Engineer: The site on this target poses a mixed problem. Greasy side chains (F21, P23, I24, F31) sit close to basic ones (R28, R38), and beside them runs a strand, T104 to L107, whose backbone can hydrogen-bond. A binder has to bury the first, answer the charge of the second and pair with the third. The target is a bacterial TonB C-terminal domain-containing protein, and the binder is a nanobody. Residues are numbered sequentially along each chain, not by an antibody scheme.

Target sequence: MLRHPDIQYFVLLKRVFKTTFDPIGALRAAFTNNQITRGSVETVLGVTLDAKGNLAELFVFKSSGISEYDQETLRTIRASAPFSTPPQKLLDAEGVIRMSWTFTVYL
Starting nanobody: QVQLQESGGGLVQAGGSLRLSCAASGSLSDNYRLGWYRQAPGKQRELVAVIVAGVTEYADSVKGRFTISRDNAKNTVYLQMDSLRPEDTAVYYCNARSILDPPDNYWGQGTQVTVSS

Modelled complex:
Amino acid sequence: MLRHPDIQYFVLLKRVFKTTFDPIGALRAAFTNNQITRGSVETVLGVTLDAKGNLAELFVFKSSGISEYDQETLRTIRASAPFSTPPQKLLDAEGVIRMSWTFTVYL
Amino acid sequence: QVQLQESGGGLVQAGGSLRLSCAASGSLSDNYRLGWYRQAPGKQRELVAVIVAGVTEYADSVKGRFTISRDNAKNTVYLQMDSLRPEDTAVYYCNARSILDPPDNYWGQGTQVTVSS
């Protein structure tokens, strides 16, 4: 069965973010007391693209509690722009695609 | 695909020292949590030491006696074991786990360490 074009677009974005995201430097401040915290660190971003794939809006929807980590997730989105043109059917009535992207590392 | 190979195990008298090595066949980025685990007969595998982002942590039972380190040029992780005790007798395993989602997780085959009294 052929893959749906909408799934392909999000797979493409995830691949770009994964290759761009470099969290280790951002996590060093969280390790300043020489302790390794078990569990995960997670930031949720709101990301809006226009019809041409340009970044129209970017904000932290849910902070990880680690400022440097949040900033690296924001840098990842900005460094990945401009994005491939979104399929037209993904655009809303305002001509944009609004997404939520979660960045998780497991310690 | 990464393969891990431990070496440096053996028989040593109590109070002695051993250095374990774990060579990786593939490249390990800084995004890997690297560790040593051990398993004595009839017991569950337990964490001994871990290094991630240059930060180390140790099991209470080995603090001050064992040191984990990493040589990026040789793609190798070490466990220096000093002041060895009979209770350190176990098979020691090297572990590499990516901290990124989805996590990749690799284990070595293990190397026997036996500490005689």

Analyst: One caution covers everything below: the structures are modelled, and each effect on binding is read from a computed score of the interface, not from an experiment. In the starting model, A53 and V55 in the binder's CDR2 pack against target F31. In CDR3, the R97 side chain hydrogen-bonds to the backbone of target Y106, I99 pairs backbone to backbone with that same residue, and L100 rests on target P23.

Engineer: The first mutant joins D30E in CDR1 to L100G in CDR3. Does the pair tend to improve or spoil binding to the target?

Analyst: It tends to spoil it, and by a large predicted margin, so the start remains the incumbent. D30 only grazes target I24, while L100 packs against P23. The mutant has no reliably modelled contacts at either position. Glycine has no side chain to bury, which may be part of the problem, though the two mutations are not separated.

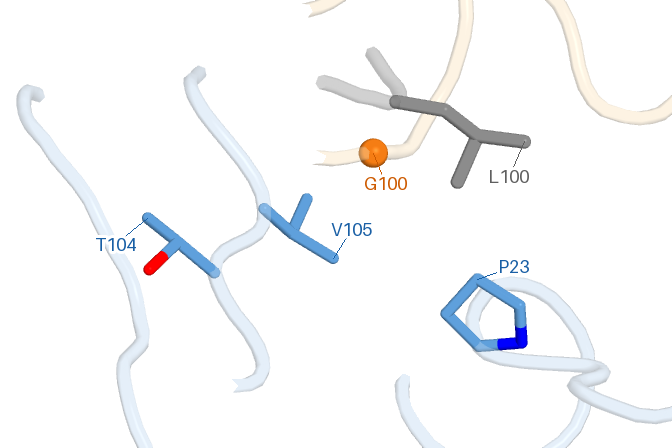
L100G beside target residues P23, T104 and V105, with the old side chain in gray, the new one in orange and the target in blue. In every panel, a dashed line is a polar contact in that particular model; the text follows the consensus of the predictions, so the two can differ.

Engineer: Next, N31Y and R33E together, both in CDR1. What would you expect them to do to the strength of binding?

Analyst: Probably weaken it, on the predictions; the incumbent stays. N31 lightly touches target D22, P23 and I24, and R33 lightly touches L107. The model gives no dependable placement for the replacements. R33E reverses a charge and N31Y adds bulk, but the contacts don't show which matters.

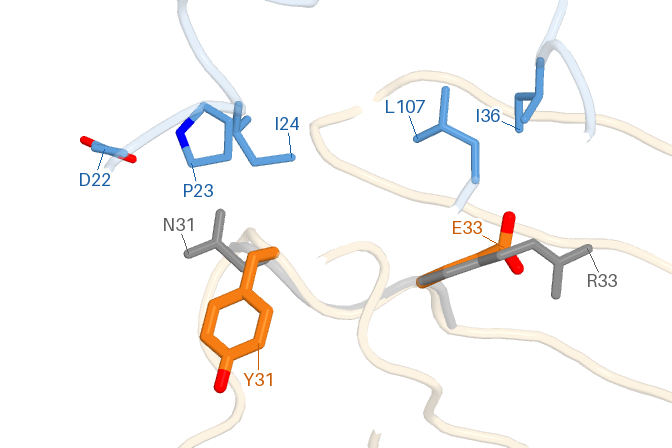
N31Y and R33E, laid onto the earlier design's pose, near target residues D22, P23, I24, I36 and L107.

Engineer: Now D30E again, this time with L100E. Favourable or unfavourable for binding?

Analyst: Unfavourable, according to the predictions, and the incumbent is unchanged. The L100 packing on target P23 can't be counted on in the mutant, nor can D30's slight touch on I24. A likely reason is that glutamate puts a charge where leucine offers a greasy surface, although D30E is present here too.

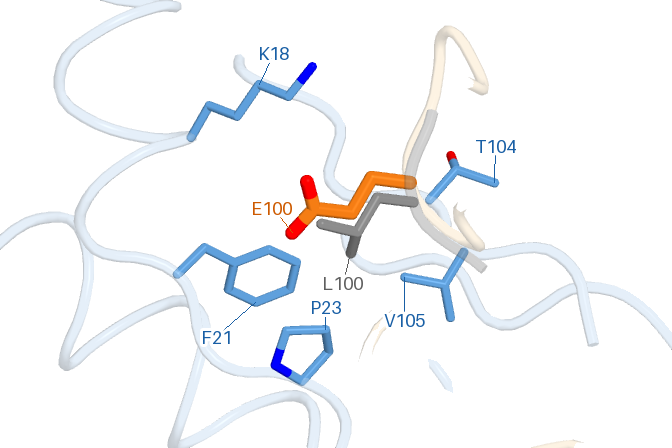
L100E with target residues K18, F21, P23, T104 and V105.

Engineer: D101I is a single mutation in CDR3, trading an acid for a greasy, branched side chain. Is the mutant an upgrade or a downgrade?

Analyst: A predicted downgrade, so the incumbent holds. D101 packs against target Y106, and no trustworthy contact replaces that in the mutant. Isoleucine gives up the negative charge, but the starting contact is packing rather than a charge pair, so the contacts leave the cause open.

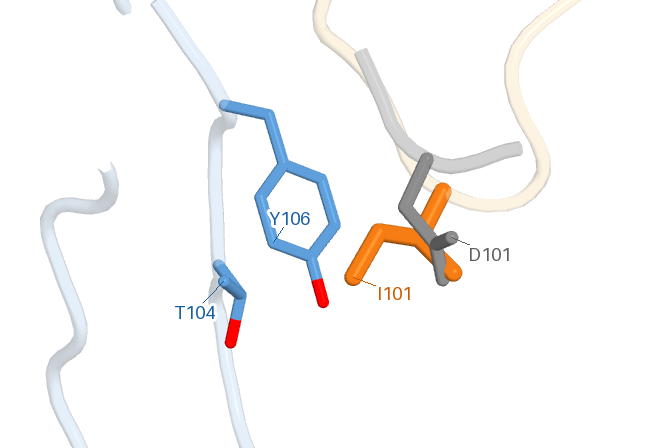
D101I beside target residues T104 and Y106.

Engineer: True or false: V52F in CDR2 with I99R in CDR3 would cost the binder some of its binding to the target?

Analyst: True; a large loss is predicted, and the incumbent stays. V52 merely brushes target F31. I99 does more, packing on Y106 and L107 while its backbone pairs with that of Y106. None of this is securely modelled in the mutant. Arginine's charge probably suits that greasy contact poorly, but V52F may contribute.

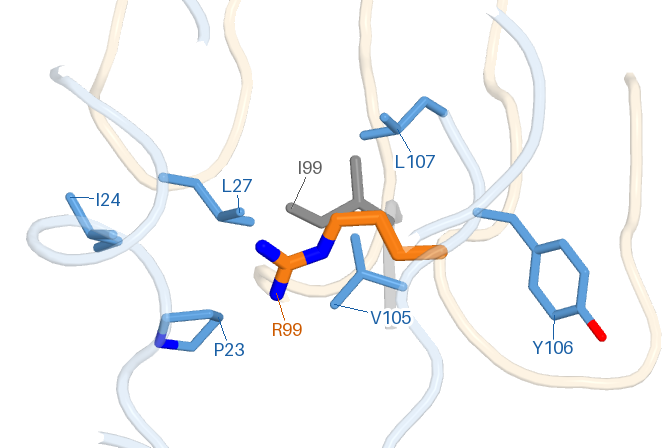
I99R near target residues P23, I24, L27, V105, Y106 and L107.

Engineer: I99L is a gentler change, greasy for greasy. It comes with P102T, also in CDR3. Does the pair improve or spoil binding?

Analyst: It tends to spoil it, the predictions say, and the incumbent is kept. I99 has the contacts just described, and P102 only skims target K18. The modelled mutant secures neither. Leucine is as greasy as isoleucine but shaped differently, so fit may matter here; P102T clouds the reading.

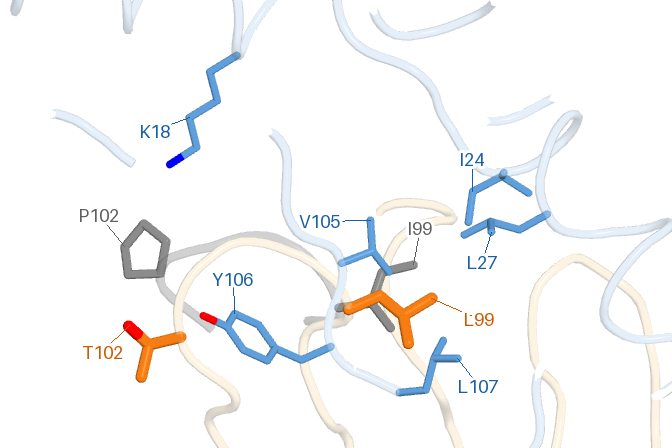
I99L and P102T with target residues K18, I24, L27, V105, Y106 and L107.

Engineer: V50F and V55L both enlarge greasy side chains in CDR2. What would they do to the strength of binding?

Analyst: Probably strengthen it, by prediction. This mutant becomes the incumbent, and both mutations are carried forward. V50 has no steady contact with the target, whereas F50 lightly touches R38. L55 keeps the packing that V55 has on F31. In CDR3, D101 gains a salt bridge with target K18 and P102 now packs on Y106. Larger greasy side chains probably suit this face, but the pair shares the credit.

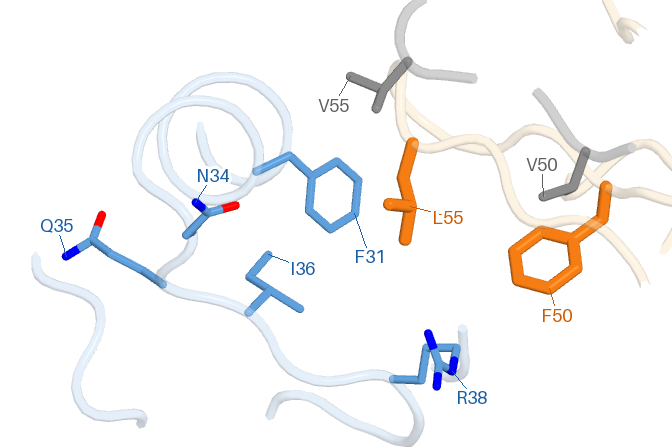
V55L and V50F with target residues F31, N34, Q35, I36 and R38.

Engineer: On that incumbent, D30N removes a charge in CDR1 and I99A trims CDR3. Favourable or unfavourable?

Analyst: Unfavourable, with a large predicted loss; the incumbent remains. D30 now packs on target I24, and I99 packs on V105 and Y106 as well as pairing with the Y106 backbone. Neither position has a settled contact in the mutant. Alanine leaves less greasy surface to bury, a plausible but unisolated cause.

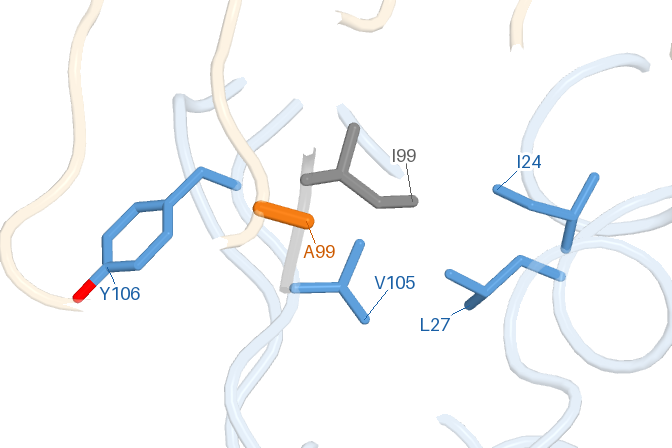
I99A beside target residues I24, L27, V105 and Y106.

Engineer: I99F goes the other way, to a bulky aromatic, alongside G54K in CDR2. Upgrade or downgrade?

Analyst: A downgrade, and a large one as predicted, so the incumbent stands. G54 barely reaches target F31, while I99 holds the packing and backbone pairing already described. The mutant's contacts are unresolved at both sites. Phenylalanine may be too large for the space isoleucine fills, but the lysine at position 54 adds a charge as well.

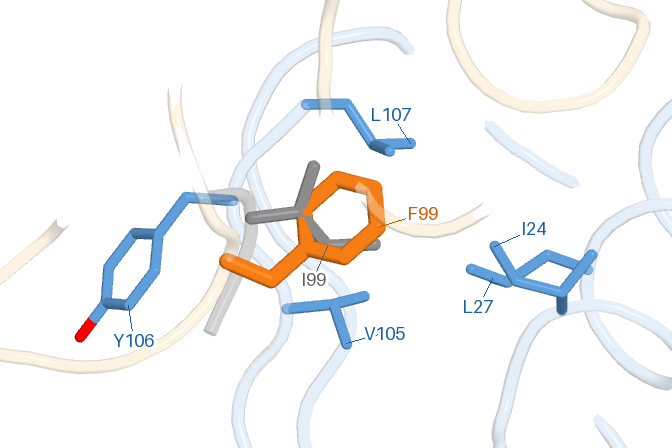
I99F, laid onto the earlier design's pose, near target residues I24, L27, V105, Y106 and L107.

Engineer: True or false: D30E with R97K, which preserves the charge at both positions, would cost the binder some binding?

Analyst: True; the predicted loss is large, and the incumbent stays. D30 packs on target I24, and the R97 side chain hydrogen-bonds to the backbone of Y106. The model supports neither contact in the mutant. Lysine shares arginine's charge but has fewer groups for hydrogen bonding, which may count against it, with D30E as a second suspect.

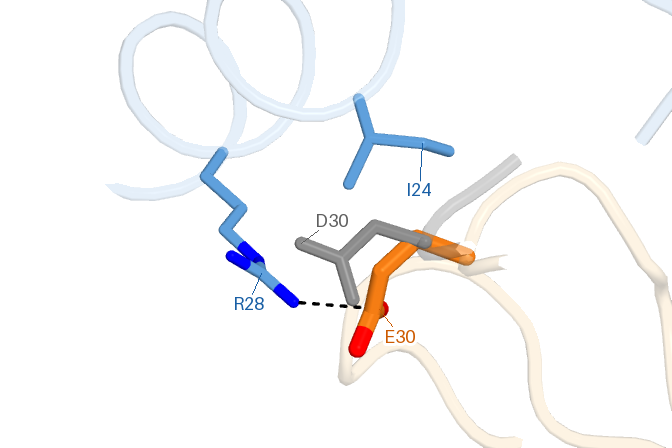
D30E beside target residues I24 and R28.

Engineer: P102D is a lone mutation in CDR3, placing an acid near target K18. Does it improve or spoil binding?

Analyst: It tends to spoil it, on the predictions, and the incumbent is retained. P102 packs on target Y106; D102 instead forms a salt bridge with K18. Its neighbour D101 switches its own salt bridge from K18 to K14, and L100 loses its packing on F21. The new charge pair probably doesn't repay the greasy contact given up.

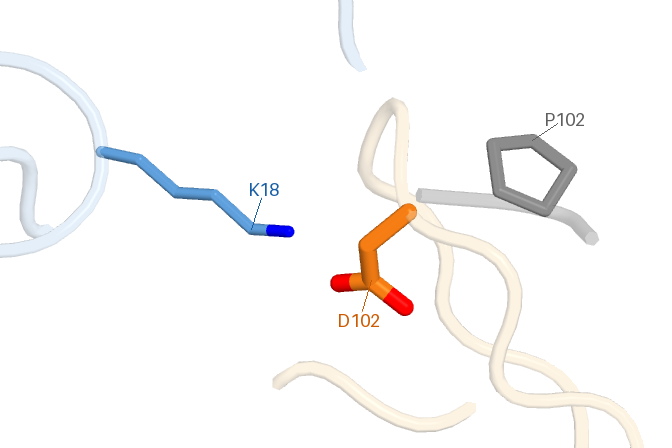
P102D near target residue K18, with the old binder laid onto the new pose.

Engineer: E57D shortens an acid in CDR2, and L100F puts an aromatic ring in CDR3. What should the pair do to the strength of binding?

Analyst: Probably strengthen it, as modelled. This is the new incumbent, and both mutations are kept. D57 preserves E57's salt bridge with target R38. L100 packs on F21, but F100 spreads over K18, F21, P23 and V105. CDR2 resettles: F50 packs on F31, L55 reaches R28 and V52 moves from L107 to I24, while D30 loses I24 and A53 loses F31. The broad aromatic side chain is a likely help, though E57D isn't tested apart from it.

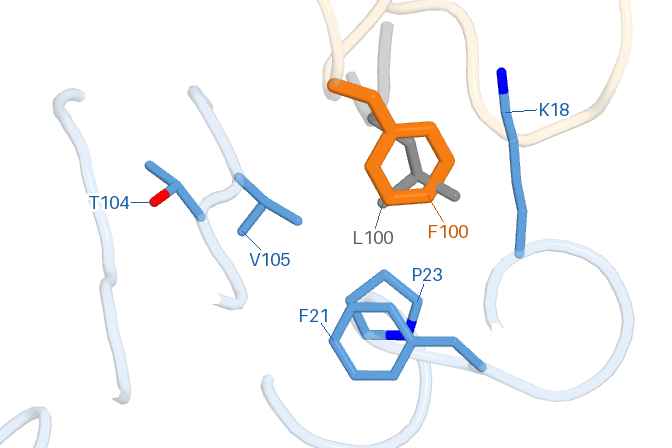
L100F with target residues K18, F21, P23, T104 and V105.

Engineer: Now L55Q, a polar change in CDR2, with I99R again. Favourable or unfavourable?

Analyst: Unfavourable, with a large loss predicted; the incumbent stays. L55 packs on target R28 and F31. I99 packs on I24 and V105 and keeps its backbone pairing with Y106. The mutant offers no dependable version of either set. Both mutations put polar groups where greasy ones are buried, so either could be at fault.

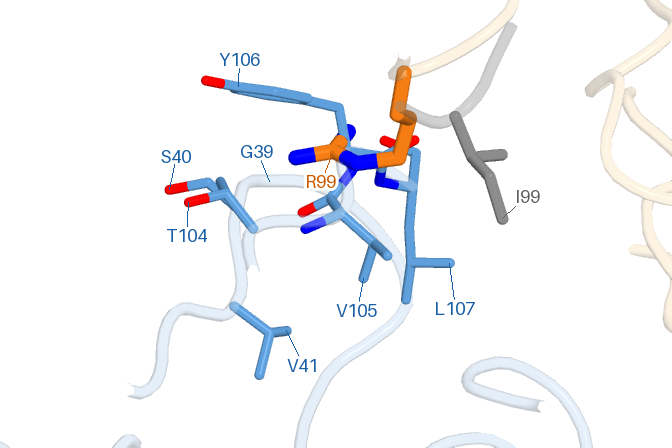
I99R, laid onto the earlier design's pose, near target residues G39, S40, V41, T104, V105, Y106 and L107.

Engineer: D57E restores the longer acid, and R97Q removes a charge from CDR3. Upgrade or downgrade?

Analyst: A downgrade, predicted to be large, and the incumbent holds. D57 has the salt bridge with target R38. R97 packs on Y106 and hydrogen-bonds to the backbones of Y106 and L107. The mutant's model secures none of these. Glutamine is uncharged and shorter than arginine, which may weaken that anchor, but D57E can't be excluded.

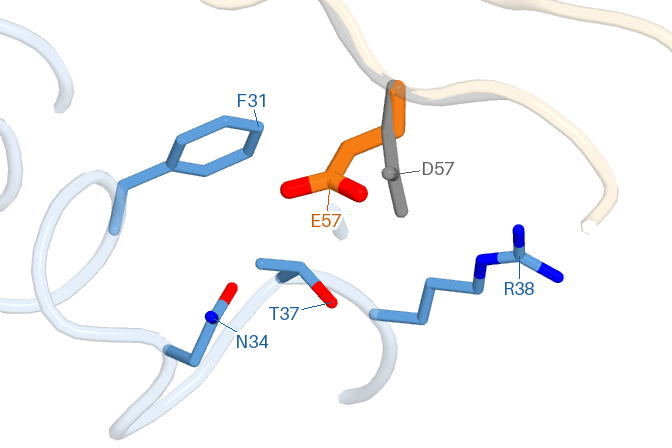
D57E, laid onto the earlier design's pose, beside target residues F31, N34, T37 and R38.

Engineer: True or false: P103D, on its own in CDR3, would cost the binder some of its binding?

Analyst: False; a gain is predicted, so P103D is carried forward in a new incumbent. The contacts don't say why. Neither P103 nor D103 has a steady contact with the target, and the one listed change is a loss, I99's packing on V105.

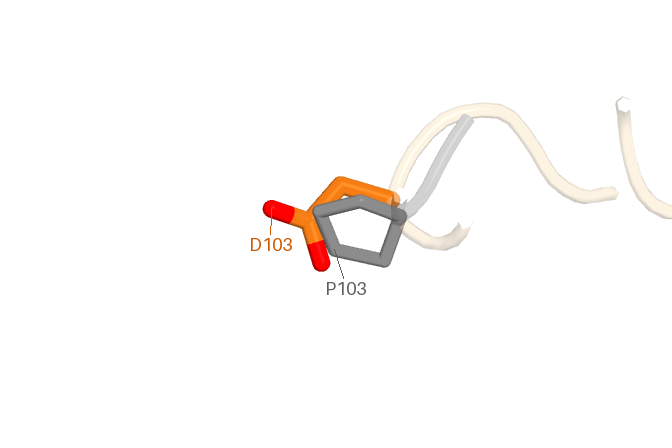
P103D, with no target residue close enough to be drawn.

Engineer: F50W swaps one aromatic for a larger one in CDR2, while F100L returns CDR3 to leucine. Does this improve or spoil binding?

Analyst: It tends to spoil it, by a large margin in the predictions, and the incumbent stays. F50 packs on target F31 and R38, but W50 keeps only F31. F100 packs on F21, P23 and V105, but L100 keeps only F21. L55 also loses R28, while I99 regains V105. The smaller leucine probably covers less of the greasy surface, though F50W shares the blame.

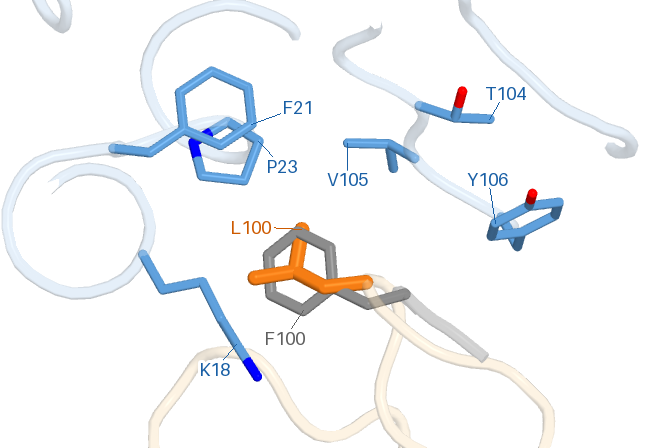
F100L with target residues K18, F21, P23, T104, V105 and Y106.

Engineer: L55Y brings an aromatic to CDR2, and I99Q a polar side chain to CDR3. What happens to the strength of binding?

Analyst: It probably weakens, and the predicted drop is large; the incumbent is unchanged. L55 packs on target I24, R28 and F31, and I99 packs on I24 while pairing with the Y106 backbone. Neither is reliably placed in the mutant. Glutamine is a poor match for a greasy contact, but Y55 is also new, so the cause stays shared.

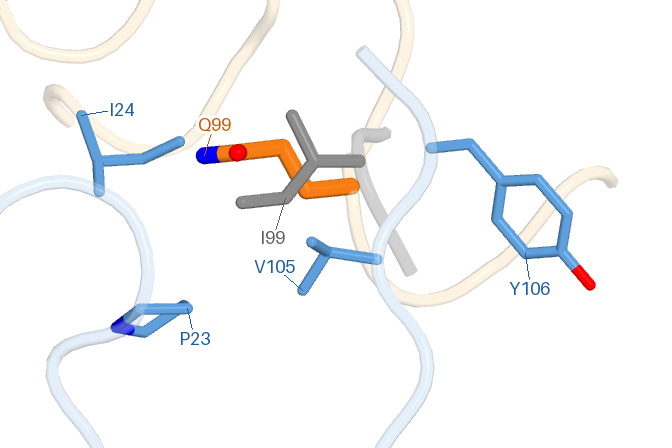
I99Q, laid onto the earlier design's pose, near target residues P23, I24, V105 and Y106.

Engineer: F50W returns, now with R97S in CDR3. Favourable or unfavourable?

Analyst: Unfavourable, again with a large predicted loss, so the incumbent stands. W50 keeps F31 but loses R38. S97 has no steady contact, whereas R97 hydrogen-bonds to the backbones of target Y106 and L107. I99 regains V105, evidently without making up the difference. Serine is small and uncharged, so losing the arginine anchor is a likely factor, alongside F50W.

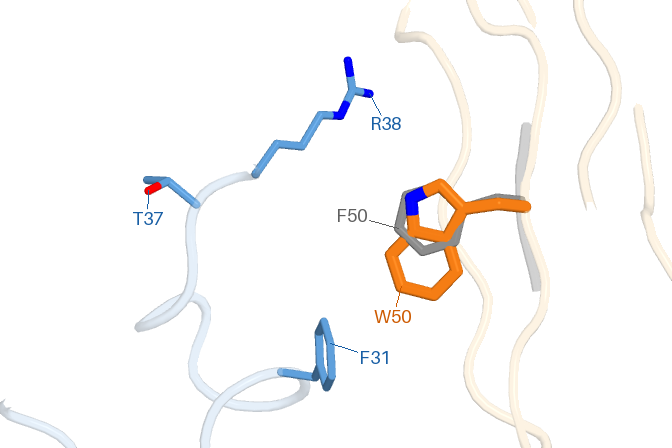
F50W beside target residues F31, T37 and R38.

Engineer: Which mutant is best overall?

Analyst: The one carrying V50F, V55L, E57D, L100F and P103D. It is predicted to bind far better than the start, with a confidently modelled interface.

Final nanobody: QVQLQESGGGLVQAGGSLRLSCAASGSLSDNYRLGWYRQAPGKQRELVAFIVAGLTDYADSVKGRFTISRDNAKNTVYLQMDSLRPEDTAVYYCNARSIFDPDDNYWGQGTQVTVSS

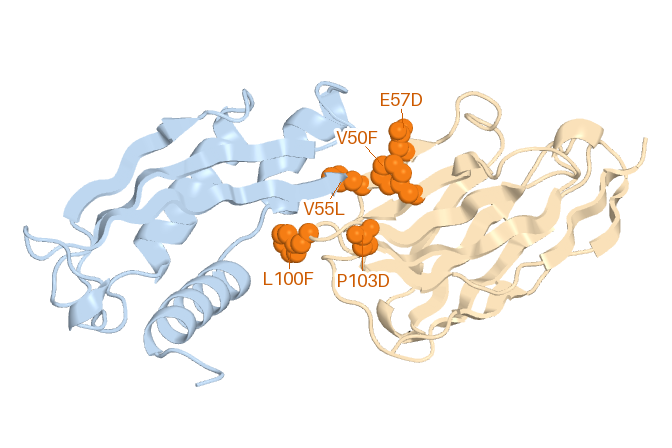
The whole final complex, with the target in pale blue, the binder in pale orange and the side chains that differ from the start as orange spheres.

Engineer: So what does this target want from a binder?

Analyst: The predictions favor a greasy CDR2 face, with F50 on target F31 and R38, and L55 on I24, R28 and F31. Both arrive together, so their separate worth is unknown. Tryptophan at 50 does badly twice, and glutamine or tyrosine at 55 once each, always with a second mutation. An acid at 57 suits R38; aspartate is in the best design, but its advantage over glutamate is unproven.

In CDR3, position 99 wants isoleucine: arginine, leucine, alanine, phenylalanine and glutamine all accompany losses, though never alone. Arginine at 97 looks like an anchor to the strand's backbone, since lysine, glutamine and serine all coincide with large losses, again in pairs. Position 100 favors a broad aromatic; glycine and glutamate do poorly there, and a return to leucine coincides with a loss.

The single mutations speak more clearly. Keep D101 rather than isoleucine, and P102, which packs on Y106, rather than aspartate. Aspartate at 103 helps for reasons the contacts don't reveal. Above all, avoid giving up greasy packing for a new charge, as P102D does, and avoid disturbing 97 or 99 without strong cause.